Side-chain replacements in a nanobody against the aspartate carbamoyltransferase regulatory chain

A surface that mixes hydrocarbon side chains with charged ones poses a chemical problem: a binder must cover the nonpolar groups without stripping water from charges that it cannot pair. The site considered here, on the aspartate carbamoyltransferase regulatory chain of Staphylothermus marinus, spreads such a mixture over strand, helix and loop. All structures and effects on binding described below come from computation, and none from experiment.

The target sequence is: MNPTNLSKYPNKLIVSKIRNGIVIDHIPAGKALKVLRVLGITGSEGLRVALVMNVESRKLGRKDIVKIEEKFLSMKELSLIALIAPTATINVIKEYKVVEKQRVEPPSIVKGLIKCPNPTCISRKKNEPIKSLFKLKSTNPIMLECQYCGYVLKGDEIEDYIES

The starting nanobody is: EVQLVESGGGLVQPGGSLRLSCAASGFTFSDYSMSWVRQAPGKGLEWIGRILTSGDTDYNPSLKSLVTISRDNSKNTLYLQMNSLRAEDTATYYCARQRGVYPENPEEILGGLNYWGQGTTVTVSS

Co-folded model of the target and the binder:
């Protein structure tokens, strides 16, 4: 399927306006469901959610978009989105008006958000309240280095190790 | 390198007005929400308000009638206009850049400020 065949159905035709909430734009195509999973959204929460997948993007070629009514992001959620969808733009909507529009920024230090894949890492010990600690080593692709054992999480691998 | 430089502080008489400026460099200024924060001598940080990328403003309710925040994206400059100044407004005033988070509570607002200027001192005295 050629994504350009969707040009007659731009983002404007798909979703009604939201009064309060967020629009996450410029999600890499194919990542929208992973973004929802990171936010803990399964569909049973009673939230009005709109998902637009594989639409034309001048910046990315193809993108996904997520609209969520009556939800705003925490610092944890924003950090996780920045790690799995670093091109994403967050639009905050209050009273039908975009009051904030900002591209996500990957945090340079990631603490307690990502489980280290190394099963012998000290941050994986059940009896110790030691939180994981990663440093951002690269943004293209995203690379996180565990500060305890040196394991490097790369790109799409990161989403498999998100805490809780 | 991200830099924020405040200016316009100084000595002002009670009842006076003052306009502070914050010159921004090292980043795309128009892409970021910006805050003003102050710290009176011997006191903690007090969030004054912010201006969003949309241009909308949001203020500490206790200061709303005394301050106006504006920005000029063509000059990469943030402004704080203060009116009817009182002795208790004596403080060091900082501008700060908002991380890409949209918090509504004061703790998250302050915690989301990732780059700070050096501050400019305002003294309100007869």
């Amino acid at each position: 399927m050629n994504p350009t065949n969707l040009s007659k159905y731009p983002n404007k035709l798909i979703v009604s306006k939201i009064r309060n909430g967020i629009v996450i734009d410029h999600i890499p195509a194919g990542k929208a469901l992973k973004v929802l999973r990171v936010l803990g959204i399964t569909g049973s929460e009673g939230l009005r959610v709109a998902l637009v997948m594989n639409v034309e993007s001048r910046k990315l070629g193809r993108k996904d978009i997520v609209k969520i009514e009556e939800k705003f992001l925490s610092m944890k959620e924003l950090s996780l989105i920045a790690l799995i969808a670093p091109t994403a733009t967050i639009n905050v909507i209050k009273e039908y008006k975009v009051v904030e529009k900002q591209r996500v920024e990957p945090p340079s230090i990631v603490k307690g958000l990502i489980k280290c894949p190394n099963p012998t890492c000290i941050s994986r010990k059940k009896n110790e309240p030691i939180k994981s600690l990663f440093k951002l080593k690269s943004t293209n692709p995203i690379m996180l280095e565990c500060q305890y054992c040196g394991y490097v999480l790369k790109g799409d691998e990161i989403e498999d190790y998100i805490e809780s | 390198e991200v830099q924020l430089v405040e200016s316009g502080g100084g000595l002002v008489q009670p009842g006076g007005s003052l306009r502070l400026s914050c010159a921004a460099s090292g980043f795309t200024f128009s892409d970021y929400s910006m805050s003003w924060v102050r710290q009176a001598p011997g006191k903690g940080l007090e969030w004054i308000g912010r201006i969003l990328t949309s241009g909308d403003t949001d203020y500490n309710p206790s200061l709303k009638s005394l301050v106006t925040i504006s920005r000029d994206n063509s000059k990469n400059t943030l402004y704080l206009q203060m009116n009817s100044l009182r002795a208790e407004d004596t403080a060091t005033y900082y501008c700060a850049r908002q991380r890409g988070v949209y918090p509504e509570n004061p703790e998250e607002i302050l915690g989301g400020l990732n780059y700070w200027g050096q501050g400019t001192t305002v003294t309100v005295s007869s």

Numbering is sequential along each chain and follows no antibody scheme. Each mutant is made from and compared with the parent, the best design so far. The first parent is the starting nanobody, which has no reliably modelled position on the target.

Histidine in place of Thr53, in the binder's CDR2 loop, leaves predicted binding as poor as before. Neither the small hydroxyl side chain nor the larger ring yields a credible complex, so the parent stays.

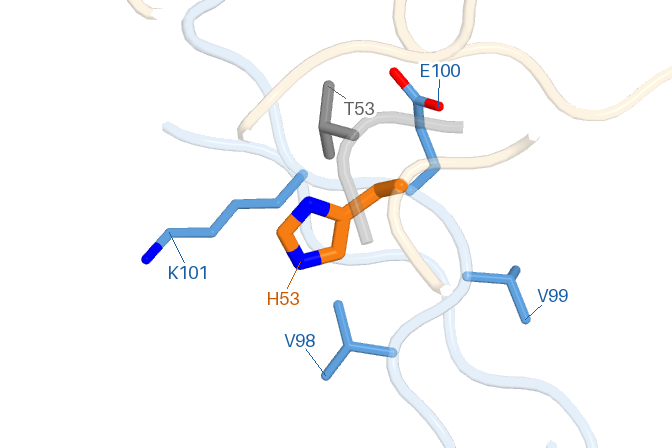
Histidine (orange) in place of binder Thr53 (gray), with target Val98 to Lys101 (blue). Here and below, any dashes link polar atoms that lie close in one sampled model; the text counts only contacts that most of the models share.

Leucine in place of Tyr102, in CDR3, makes no difference to predicted affinity. Exchanging the aromatic ring for branched hydrocarbon leaves the binder's placement unresolved, and leucine is not kept.

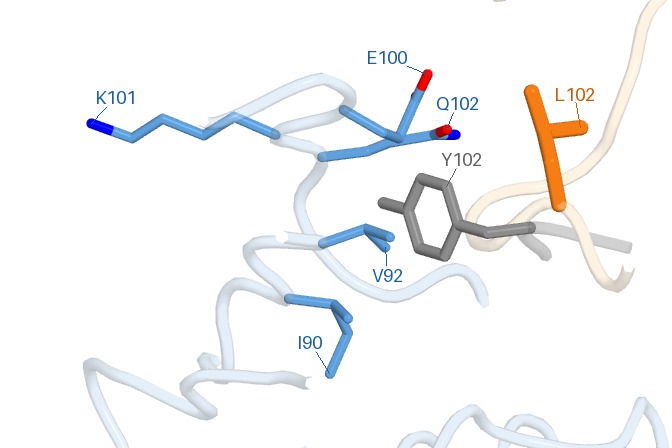
Leucine in place of binder Tyr102, with target Ile90, Val92 and Glu100 to Gln102.

With tryptophan in place of Ser54 in CDR2 and histidine in place of Tyr102, predicted binding is again unchanged. No dependable contacts emerge by which to judge either ring, and both replacements are dropped.

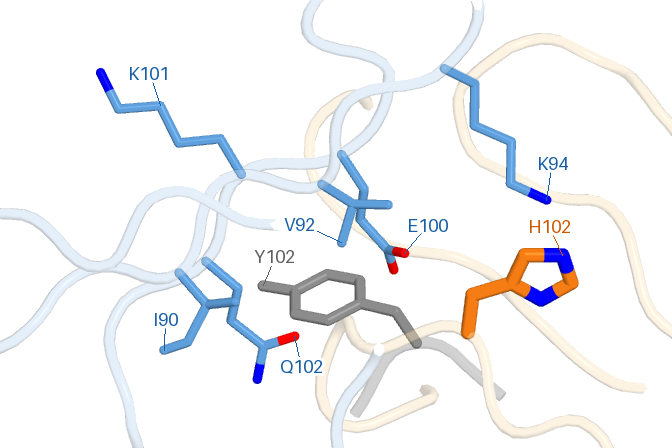
Histidine in place of binder Tyr102, with target Ile90, Val92, Lys94 and Glu100.

Lysine in place of Arg97 together with glutamine in place of Tyr102, both in CDR3, is predicted to boost binding. A defined complex appears, in which binder Lys97 forms a salt bridge with target Glu105 and the new glutamine grazes target Leu78 and Glu100. This mutant alone cannot apportion the credit, and both replacements enter the parent.

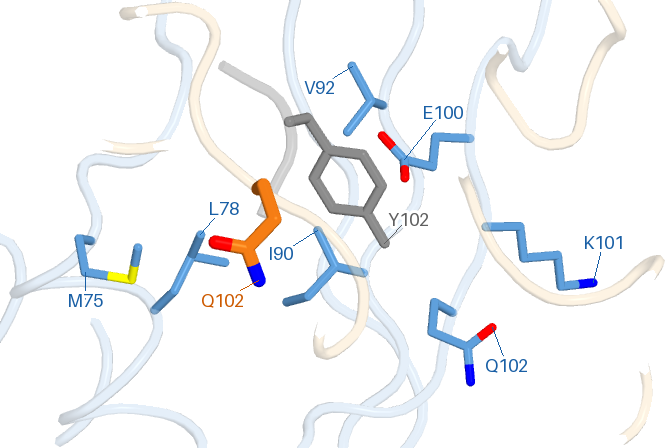
Glutamine in place of binder Tyr102, with target Met75, Leu78, Ile90, Val92 and Glu100.

Aspartate in place of Glu104, in CDR3, is predicted to diminish binding. The parent's glutamate forms a salt bridge with target Lys94, whereas the mutant cannot be placed reliably. Aspartate has the same charge but is one methylene shorter, which suggests that reach matters. Glutamate stays.

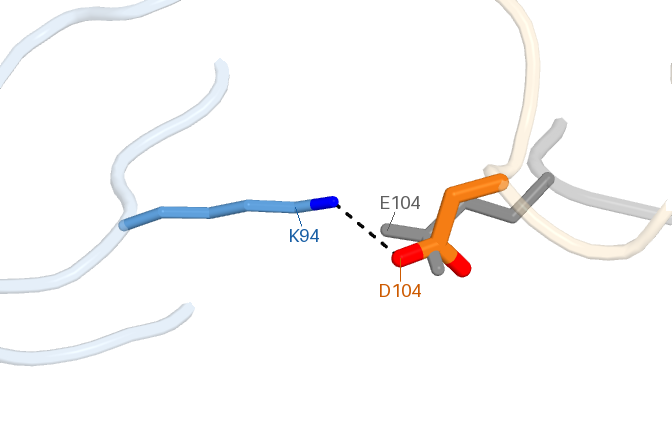
Aspartate in place of binder Glu104, with target Lys94.

With arginine in place of Lys97, a return to the starting residue, predicted affinity rises sharply. Both side chains pair with target Glu105, but arginine's flat guanidinium group may meet the carboxylate with better geometry. Binder Gln98 also gains a backbone hydrogen bond to target Gln102, while binder Pro103 leaves target Ser74. This new parent differs from the start only by glutamine at position 102, so that replacement suffices to produce a defined complex.

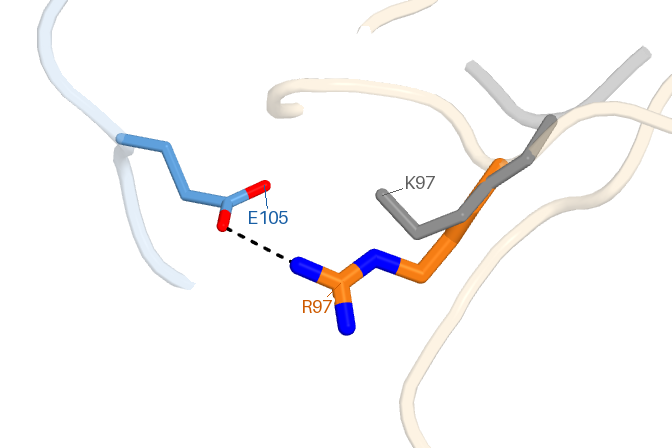
Arginine in place of binder Lys97, with target Glu105.

Asparagine in place of Tyr115, at the end of CDR3, lowers predicted affinity. The tyrosine only brushes target Glu105, and asparagine makes no lasting contact. Elsewhere, binder Tyr32 and Gln102 gain contacts, but binder Val101, Glu104 and Glu108 lose those with target Leu78, Phe72 and the Met75 backbone, respectively. The tyrosine may therefore support the loop's shape, and it is retained.

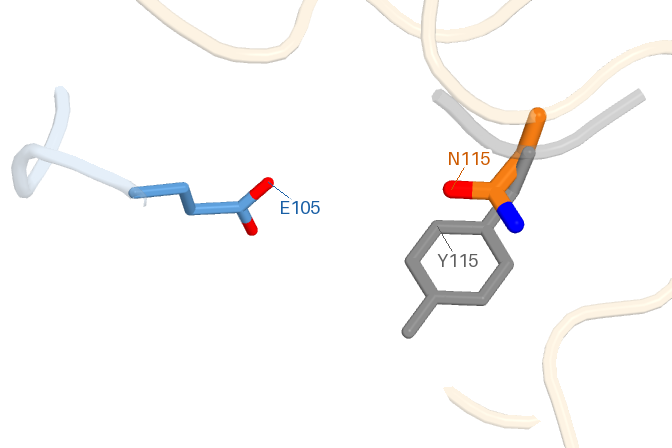
Asparagine in place of binder Tyr115, with target Glu105.

Tyrosine in place of Gly100, in CDR3, is predicted to diminish binding greatly. Glycine lies lightly against target Glu100 and Gln102, and the mutant has no settled position. The ring may not fit, or the loop may need glycine's backbone freedom. The parent is unchanged.

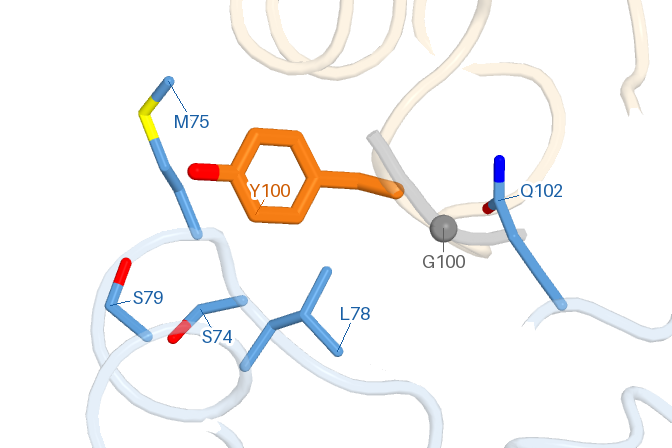
Tyrosine in place of binder Gly100, with the parent overlaid on the mutant's pose and target Ser74, Met75, Leu78, Ser79 and Gln102.

With glutamate in place of Thr53, predicted affinity falls steeply. Threonine hydrogen-bonds to the backbone of target Lys101, while glutamate gives no trustworthy complex. A carboxylate cannot donate a hydrogen bond as the hydroxyl can, and it might also be repelled by target Glu100. Threonine is kept.

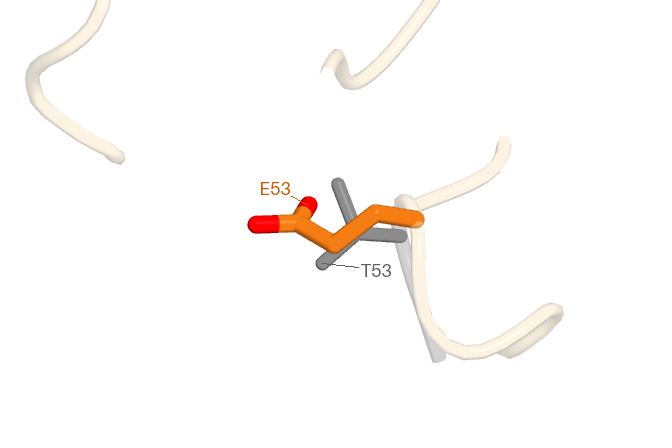
Glutamate in place of binder Thr53, with the parent overlaid on the mutant's pose and no target residue near enough to draw.

Phenylalanine in place of Leu52, in CDR2, brings a large fall in predicted affinity. Leucine rests against target Val99, and the mutant loses its defined placement. Since both side chains are hydrophobic, the size and rigidity of the ring are the likely difficulty. Leucine remains.

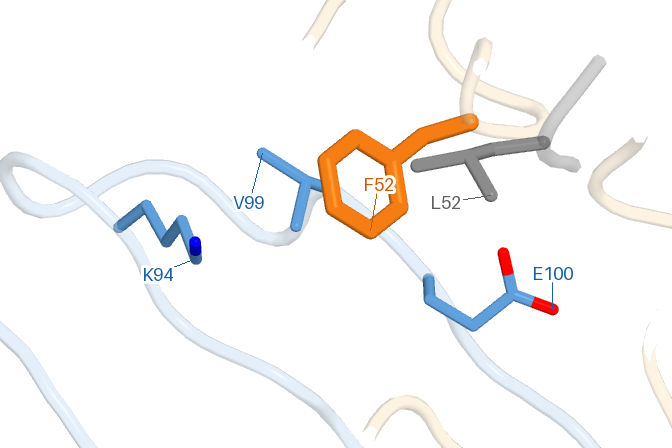
Phenylalanine in place of binder Leu52, with target Lys94, Val99 and Glu100.

Glycine in place of Ser54 is predicted to boost binding slightly. Serine lies against target Val99 and hydrogen-bonds to its backbone. Glycine gives up that packing and bonds to the same residue from main chain to main chain, perhaps because its flexibility lets CDR2 align with the target strand. The replacement is carried forward.

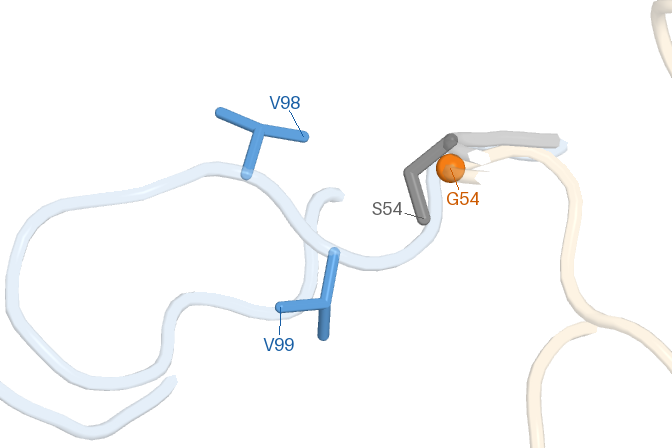
Glycine in place of binder Ser54, with target Val98 and Val99.

When tyrosine in place of Arg99 is combined with phenylalanine in place of Gln102, both in CDR3, predicted affinity falls sharply. The arginine hydrogen-bonds to target Ser79 and the Glu105 backbone, and lies along Glu105 and Pro107. Tyrosine keeps the Glu105 contacts and adds target Met75, Gln102 and Val104, but loses Ser79 and Pro107. Phenylalanine settles against target Ser74 and Met75, and the glutamine's backbone hydrogen bond to target Glu100 disappears. Neighboring contacts shift as well. The added packing apparently cannot compensate for what is lost, though neither replacement can be blamed alone. Both are discarded.

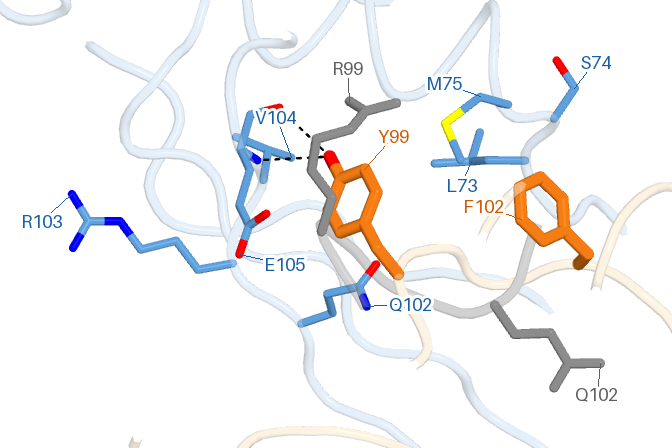
Tyrosine and phenylalanine in place of binder Arg99 and Gln102, with target Leu73 to Met75 and Gln102 to Glu105.

Histidine in place of Val101, in CDR3, is predicted to diminish binding. Valine nestles among target Leu78, Ile90, Val92, Glu100 and Gln102. Histidine keeps the hydrophobic partners, reaches target Leu73 and hydrogen-bonds to Glu100. However, binder Leu52 and Gln98 lose contacts with that glutamate, and binder Arg50 comes near the like charge of target Lys94. A larger polar ring seems to disturb its surroundings, and valine stays.

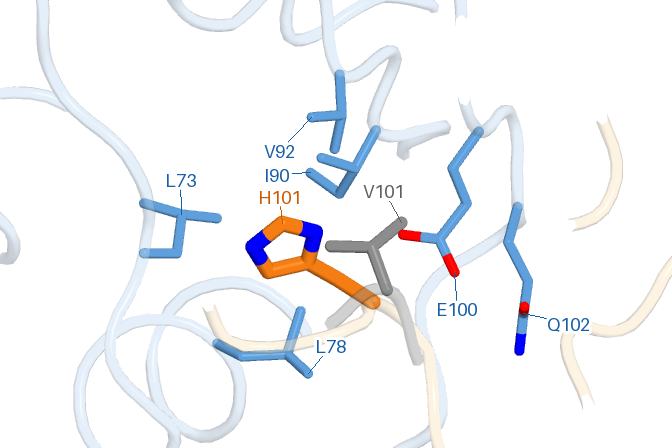
Histidine in place of binder Val101, with target Leu73, Leu78, Ile90, Val92, Glu100 and Gln102.

Aspartate in place of Arg99 greatly lowers predicted affinity. The arginine's contacts with target Ser79, Glu105 and Pro107 give way to an uncertain placement. Aspartate is probably too short to span these residues, and it would bring negative charge toward Glu105. It is not adopted.

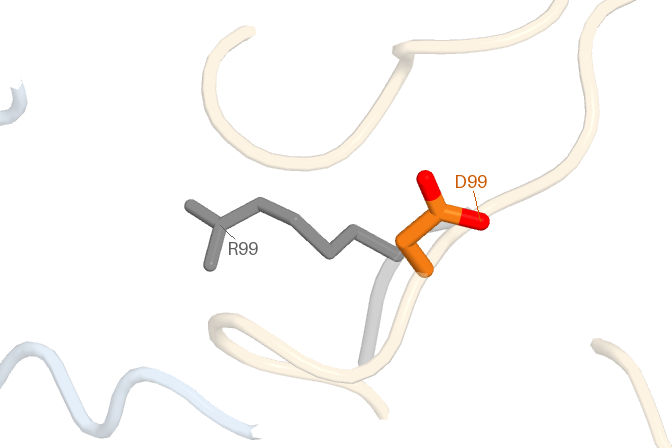
Aspartate in place of binder Arg99, with the parent overlaid on the mutant's pose and no target residue within drawing range.

With valine in place of Gly54, predicted affinity falls. The main-chain hydrogen bond to target Val99 is lost, and valine only skims target Val99 and Lys101. In CDR1, binder Ser33 switches a hydrogen bond from target Glu100 to Gln102. A beta-branched residue plausibly resists the conformation that glycine allows, and the parent keeps glycine.

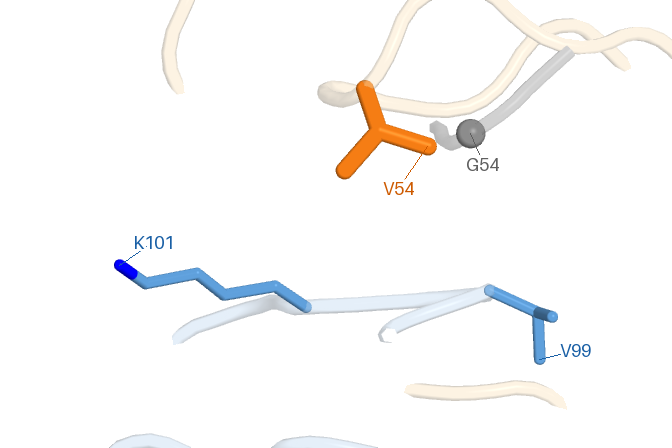
Valine in place of binder Gly54, with target Val99 and Lys101.

Tryptophan in place of Arg99 along with aspartate in place of Glu108, also in CDR3, is predicted to diminish binding severely. In the parent, Glu108 lies against target Met75 and hydrogen-bonds to its backbone, while Arg99 links target Ser79 and Glu105. The mutant forms no convincing complex. The bulky indole, the shorter acid or both could be responsible, and neither is kept.

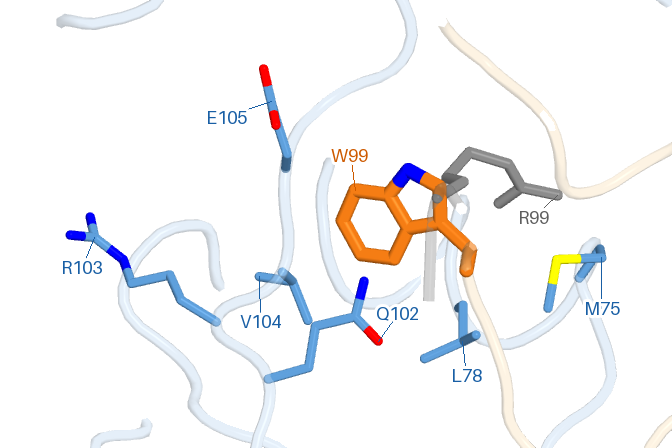
Tryptophan in place of binder Arg99, with the parent overlaid on the mutant's pose and target Met75, Leu78 and Gln102 to Glu105.

With proline in place of Val101, predicted affinity rises. Proline retains valine's contacts with target Ile90, Val92, Glu100 and Gln102, though not Leu78. Binder Gln102 now rests on target Met75 and gives up its backbone bond to target Glu100, while binder Glu104 and Glu108 lose contacts with target Phe72 and the Met75 backbone. These changes do not explain the gain, which may come from proline stiffening the loop in a suitable shape. The replacement is kept.

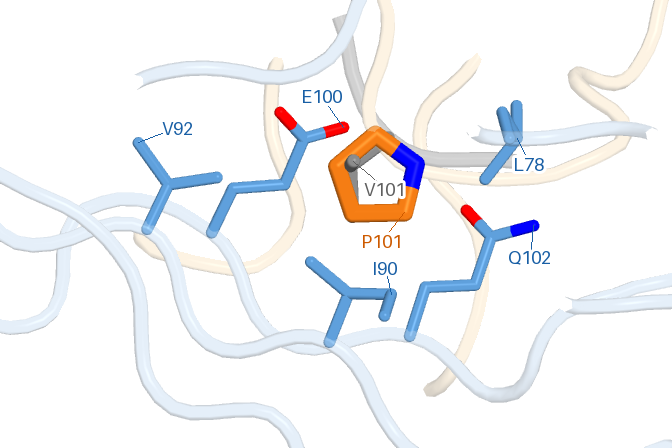
Proline in place of binder Val101, with target Leu78, Ile90, Val92, Glu100 and Gln102.

The best design overall has glycine in place of Ser54, proline in place of Val101 and glutamine in place of Tyr102. Its interface is modelled with confidence, and its predicted binding is far better than that of the start.

Its sequence is: EVQLVESGGGLVQPGGSLRLSCAASGFTFSDYSMSWVRQAPGKGLEWIGRILTGGDTDYNPSLKSLVTISRDNSKNTLYLQMNSLRAEDTATYYCARQRGPQPENPEEILGGLNYWGQGTTVTVSS

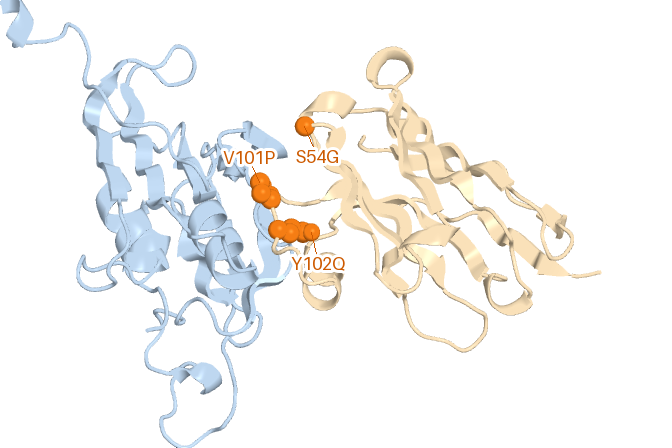
The whole final complex, with the target pale blue, the binder pale orange and the side chains that differ from the start as orange spheres.

The predictions favor a binder that follows the target strand from Val99 to Gln102 with hydrogen bonds and compact side chains. In CDR2, this means leucine at 52, a threonine hydroxyl at 53 and, by a small margin over serine, glycine at 54. Binder Tyr32, Ser33 and Gln98 also engage this strand, although they are never varied. In CDR3, the models favor glycine at 100, a compact nonpolar residue at 101, preferably proline, against target Ile90 and Val92, and glutamine at 102.

Around this center, the predictions favor long charged side chains: binder Arg97 for target Glu105, binder Arg99 for target Ser79 and the Glu105 backbone, and binder Glu104 for target Lys94. Binder Asp56, also unvaried, pairs with target Lys97, and binder Tyr115 appears worth keeping despite little direct contact. The changes to avoid are added bulk at binder positions 52, 54, 100 and 101, acids at 53 or 99, and shorter side chains at 97 or 104, even when the charge is preserved.